User: The target is a tetratricopeptide repeat protein from Streptomycetaceae. Where does this 91-residue minibinder sit on it?

Target: MSKRWMLAGAVAAAGAAMCAMRVRRVLDSPFARAENELDVRDRVLREEHPDTVALRHRAHYLSEIGDLAGAVEVSEQLLADRLQALGEDHPQVLTTRHNLAILRGRAGDAAGAAEALERLVPDMERVHGTDFIYTVLSRRAAVRWREEAEGTSQGTE

Starting binder: SVDDAIDELEDEIEELIGLTLEDLKKKLFKIFRRALKKNGVSKKDIEKGVKEIEKKVKKAEKKGGKDEELTMAPVKNIFYKEFVKVMAENS

Here is the predicted structure of the unmutated complex.
Amino acid sequence: MSKRWMLAGAVAAAGAAMCAMRVRRVLDSPFARAENELDVRDRVLREEHPDTVALRHRAHYLSEIGDLAGAVEVSEQLLADRLQALGEDHPQVLTTRHNLAILRGRAGDAAGAAEALERLVPDMERVHGTDFIYTVLSRRAAVRWREEAEGTSQGTE
Amino acid sequence: SVDDAIDELEDEIEELIGLTLEDLKKKLFKIFRRALKKNGVSKKDIEKGVKEIEKKVKKAEKKGGKDEELTMAPVKNIFYKEFVKVMAENS
């Protein structure tokens, strides 16, 4: 058997092992424990700031009718309010940063979206772990929006 | 492959921003059923996964309080983990 045959078998085996590890990482994710630790304090803080609920609903409405610039502006206000009330590492702040970055990209600011998501991924990993759905989505979105931003600018080089 | 199916699910969930919790749940159940069917999972195993998701989502909704967004992230994750589980069990 040639070295090429042995290398092809090793590549196939590595691919299967990587898939199994991905499945195991996702299934073993510790998300539930982190969520429980924040539950009581988060509820008290949320109830003290009902205006953030209204802002989220307004951002949703604006996005639904296609006013992406308006949705970005309202989501920026929501983020500012949540940062002040809850702190940088609160899960609602991290989710707000994610959603705002997506809206910026959809509104045409691919570079801004990429930059925001690239900064967000380490924070998501630290708070929620590497395999929580929002960590996964933030990582994927960072890559996608970076490619979009660089394809637009680097495609003219 | 299981990897390709998970990648496709992640793509679909990524598009689910700016929704109400009710709309999010409706879209996630639809995606879950469609994606598993596309990957050859039996109706029996799909509906078993649906029942597990319903149980876990009901529990997460009780924990979320007044802020739907605290409920939305756990809900998305429940669907994601159950999809991966069902795919792994049927591969």

Advisor: Mainly through helices 1 and 4, it covers a largely helical site, with a hydrophobic patch at target F132, I133 and Y134 and arginines including R22, R56, R82, R140 and R144. All structures and binding effects discussed here are computed predictions, not laboratory measurements. Each mutant is compared with the parent, the best design up to that point.

User: What does E10->A + G64->Y do to the binder?

Advisor: Binder E10 forms salt bridges with target R22 and R140 and rests on V136, while G64 grazes target R43 and R46. The pair is predicted to be advantageous and becomes the parent. A10 gives up those bridges, Y64 brushes target F31, E35, D39 and R46, and binder E14 gains a hydrogen bond to target H98. These contacts do not clearly explain the gain, and neither change is tested alone.

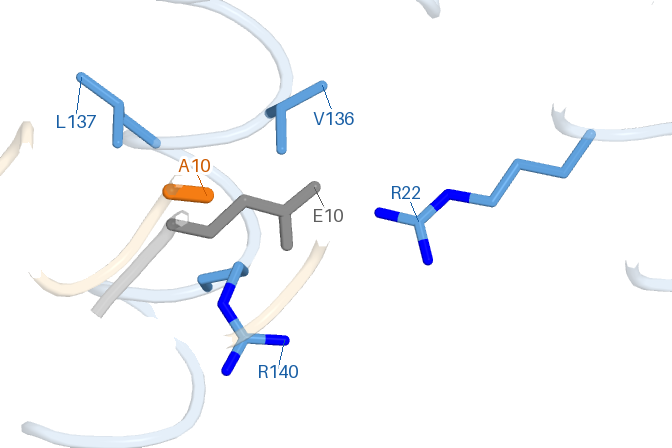
E10->A beside target R22, V136, L137 and R140, with the old side chain gray, the new one orange and target residues blue. These views use one predicted model apiece and draw its polar contacts as dashes; some don't hold up in repeat predictions, and the text doesn't count them.

User: And N77->L + Y80->F?

Advisor: In helix 4, N77 lies against target F31, F132 and I133 and hydrogen-bonds to the I133 backbone; Y80 contacts target V26 and I133. This mutant is predicted to be severely damaging. The binder shifts, L77 makes only faint contact, and F80 moves to target F31 and A32. Leucine cannot supply that hydrogen bond, which may contribute.

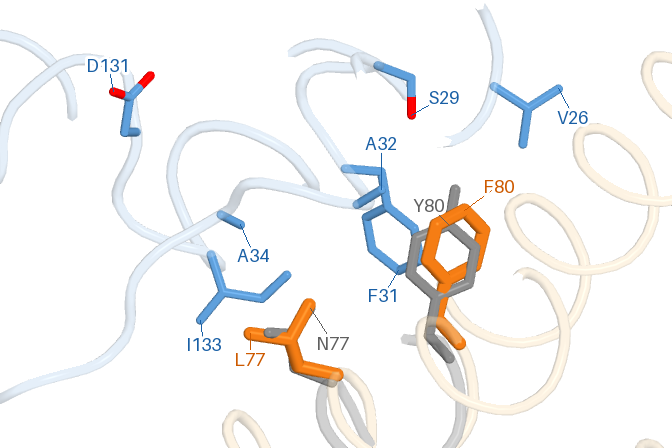
N77->L + Y80->F with target V26, F31, A32 and I133.

User: What about A73->E?

Advisor: A73, also in helix 4, sits on target Y134. Glutamate is predicted to be highly damaging. It keeps that contact and hydrogen-bonds to target T95, but binder I13 loses target I133. Placing a charge against the hydrophobic patch probably costs more than the bond returns.

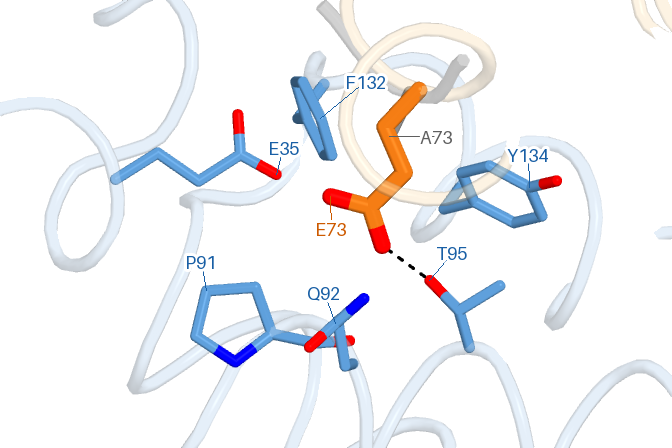
A73->E near target T95, F132 and Y134.

User: And A73->I?

Advisor: Starting from the same alanine on target Y134, this change is predicted to be advantageous and is carried forward. I73 reaches target P91 and F132 as well, suggesting that a larger nonpolar side chain fills space that alanine leaves open.

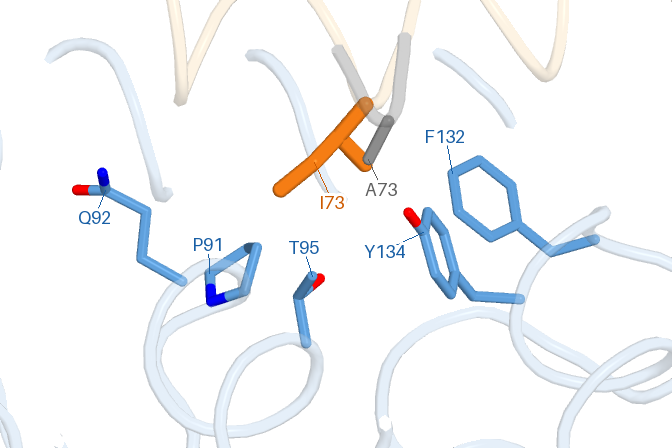
A73->I near target P91, F132 and Y134.

User: How does E69->W + L70->Y fare?

Advisor: Early in helix 4, E69 pairs with target R56 and R82, and L70 leans on target Q92. The combination is predicted to be very damaging, and no reliable binding arrangement emerges. Lost charge pairing, added bulk or both could be responsible.

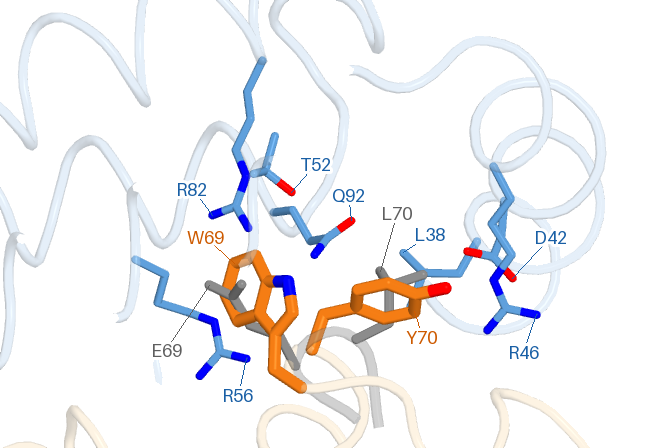
E69->W + L70->Y overlaid on the parent's pose, with target R56, R82 and Q92.

User: What happens with G65->W?

Advisor: G65 lies in a binder loop without consistent target contact. Tryptophan is predicted to be damaging. It finds no stable partner either, while binder E69 ends up near the similarly charged target E48. The loop may need glycine's flexibility.

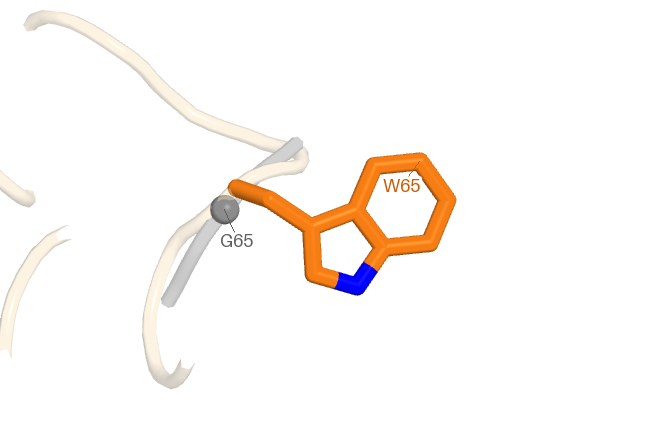
G65->W, with no target residue near enough to draw.

User: And I73->K + K85->R?

Advisor: I73 nestles against target P91, F132 and Y134; K85, farther along helix 4, skims target L27. Together the changes are predicted to be strongly damaging, leaving the binder's placement uncertain. As with glutamate, a charge at 73 plausibly suits the patch poorly, though R85 may contribute.

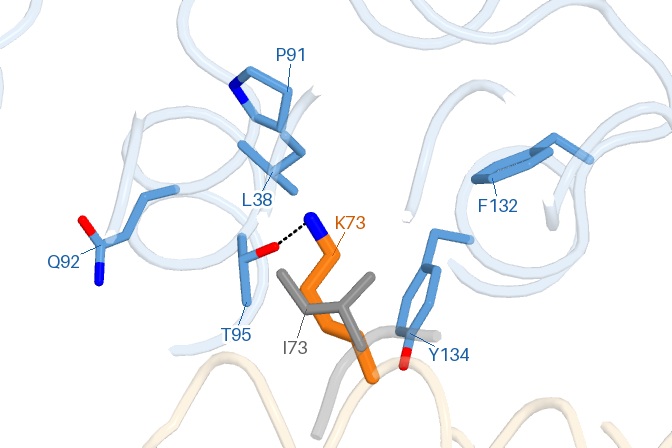
I73->K with target P91, F132 and Y134.

User: What about E14->Q + L70->F?

Advisor: E14, in helix 1, hydrogen-bonds to target H98, and L70 meets target Q92. The mutant is predicted to be damaging. Yet Q14 keeps the bond and touches target I102, while F70 spreads over target H90, P91 and Q92, so the contacts do not explain the decline.

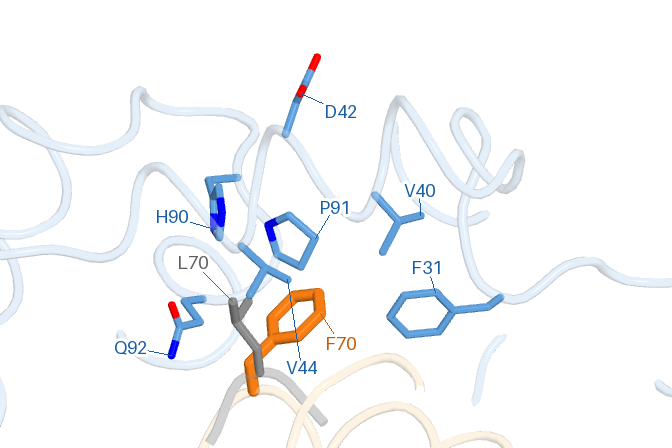
L70->F beside target H90, P91 and Q92.

User: And E14->Q + K76->R?

Advisor: E14 again starts on target H98, while K76 in helix 4 lies along target Y134 and hydrogen-bonds to it. This pair is predicted to be severely damaging. Both hydrogen bonds survive, and Q14 again reaches target I102, leaving no obvious cause. Both Q14 mutants remove a negative charge near target R144, which might matter, but neither isolates that change.

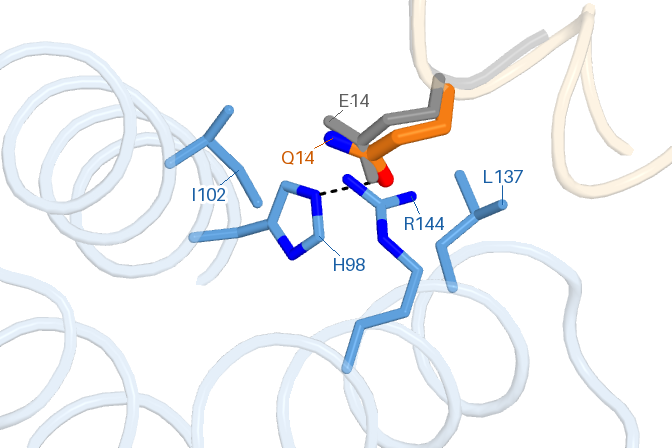
E14->Q among target H98, I102, L137 and R144.

User: What does D11->V do?

Advisor: From helix 1, D11 forms salt bridges with target R140 and R144. Valine is predicted to be highly damaging. It only grazes R140, and binder E14 leaves target H98 for R144. These arginines seem to need an acidic partner at position 11.

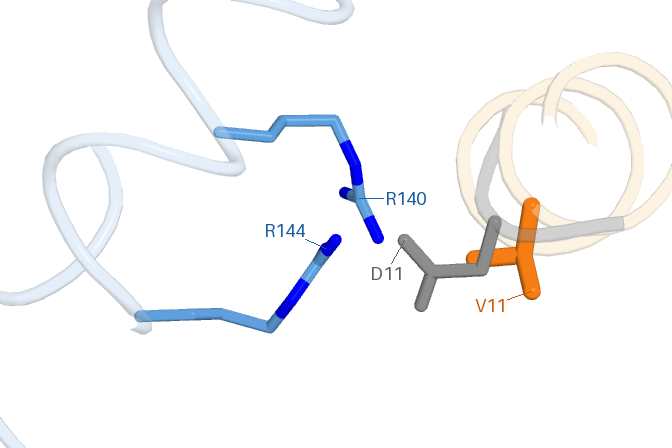
D11->V facing target R140 and R144.

User: How about Y80->M?

Advisor: Y80 covers target V26, I133 and V136. The replacement is predicted to be very damaging. M80 contacts target F31 instead, and the binder repositions. Phenylalanine also leaves I133 in the earlier double mutant, so tyrosine's ring and hydroxyl may both help seat helix 4.

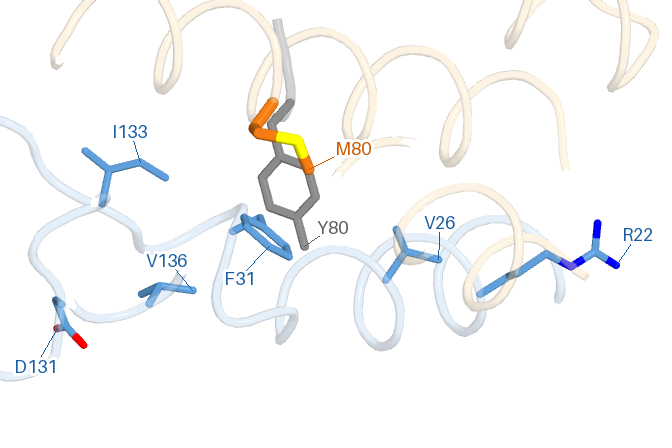
Y80->M with target V26, F31, I133 and V136.

User: And I6->E + Y64->V?

Advisor: I6 in helix 1 rests against target R22, and Y64 in helix 3 hydrogen-bonds to the backbone of target E35. Changing both is predicted to be strongly damaging, with no dependable model of the complex. Valine cannot make that bond and glutamate offers less nonpolar surface, so either could be at fault.

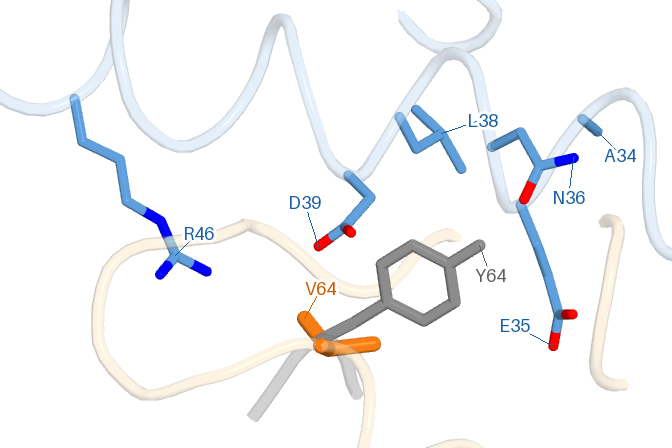
Y64->V overlaid on the parent's pose, near target E35, D39 and R46.

User: What about N77->F?

Advisor: N77 fits against target F132 and I133, bonding to the latter's backbone. Phenylalanine is predicted to be severely damaging, and the binder cannot be placed with confidence. This single change suggests that a small polar amide matters here, despite its hydrophobic neighbors.

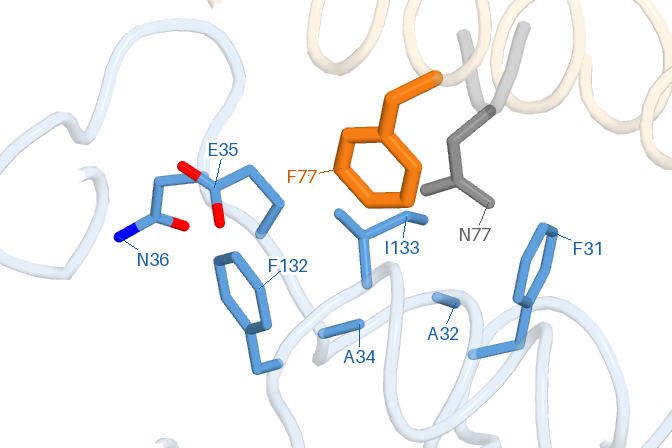
N77->F near target F31, F132 and I133.

User: How does D67->N + P74->Q fare?

Advisor: Binder loop residue D67 lightly touches target Q92, and P74 in helix 4 sits on target F31. The pair is predicted to be advantageous and gives the new parent. N67 and binder E69 hydrogen-bond to target Q92, while Q74 brushes target F132. The binder shifts, giving up contacts with target C19 and R22 and bringing E69 near target E48. The new bonds may help, as may removing proline from a helix, but their effects cannot be separated.

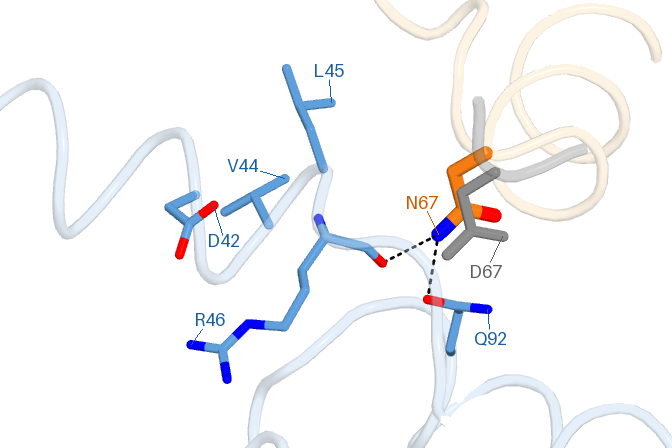
D67->N with target V44, L45, R46 and Q92.

User: And I73->V + N77->Y?

Advisor: I73 now contacts target T95, F132 and Y134, and N77 retains its bond to the target I133 backbone. This mutant is predicted to be highly damaging. The binder moves, V73 loses T95, and Y77 hydrogen-bonds to target S29 instead. Losing the backbone bond is a plausible cause that fits every replacement at 77, although the smaller valine may also hurt.

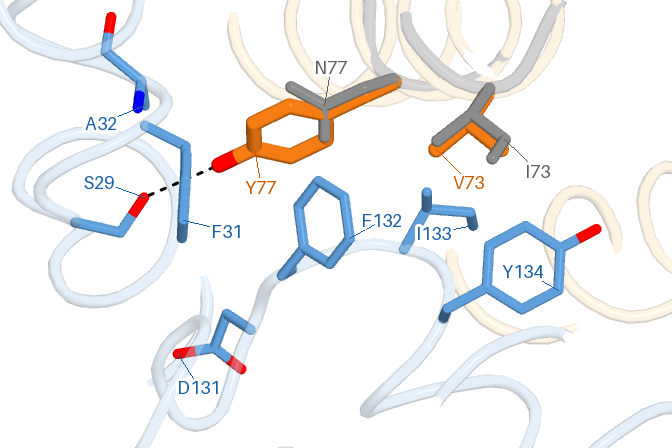
I73->V + N77->Y, with the parent overlaid on the new pose, near target S29, F31, F132, I133 and Y134.

User: Which design is best overall, and what does this target want?

Advisor: The best carries E10->A + G64->Y + D67->N + A73->I + P74->Q. It is predicted to be far better than the start, with a confidently modelled interface.

Its sequence: SVDDAIDELADEIEELIGLTLEDLKKKLFKIFRRALKKNGVSKKDIEKGVKEIEKKVKKAEKKYGKNEELTMIQVKNIFYKEFVKVMAENS

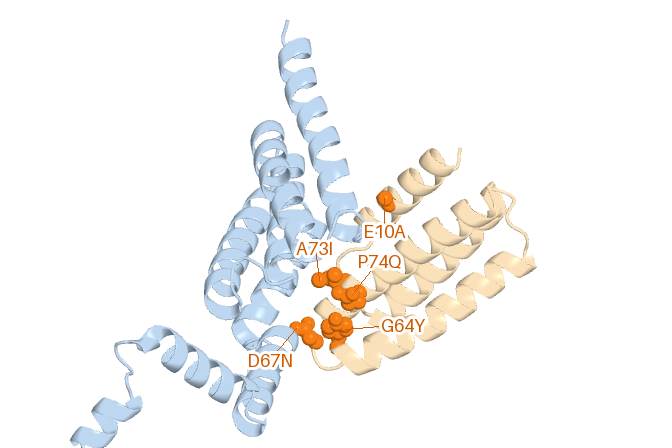
The whole final complex, with the target pale blue, the binder pale orange and side chains that differ from the start as orange spheres.

The predictions favor a close fit to target F132, I133 and Y134: nonpolar isoleucine at binder position 73, asparagine at 77 for the backbone hydrogen bond, and tyrosine at 80, supported by I13 and K76. They also favor acids opposite the arginines, most clearly binder D11 against target R140 and R144. Binder D7 pairs with target R140, and binder E69 with target R56 and R82.

Less firmly, because these positions change only in pairs, they favor binder E14 at target H98, binder Y64 at target L45, and binder N67 and L70 around target Q92. They argue against charge at 73, nonpolar or aromatic replacements at 77, methionine at 80, valine at 11, tryptophan at 65 and possibly aromatics at 69 and 70. Extra contacts alone do not ensure better predicted binding.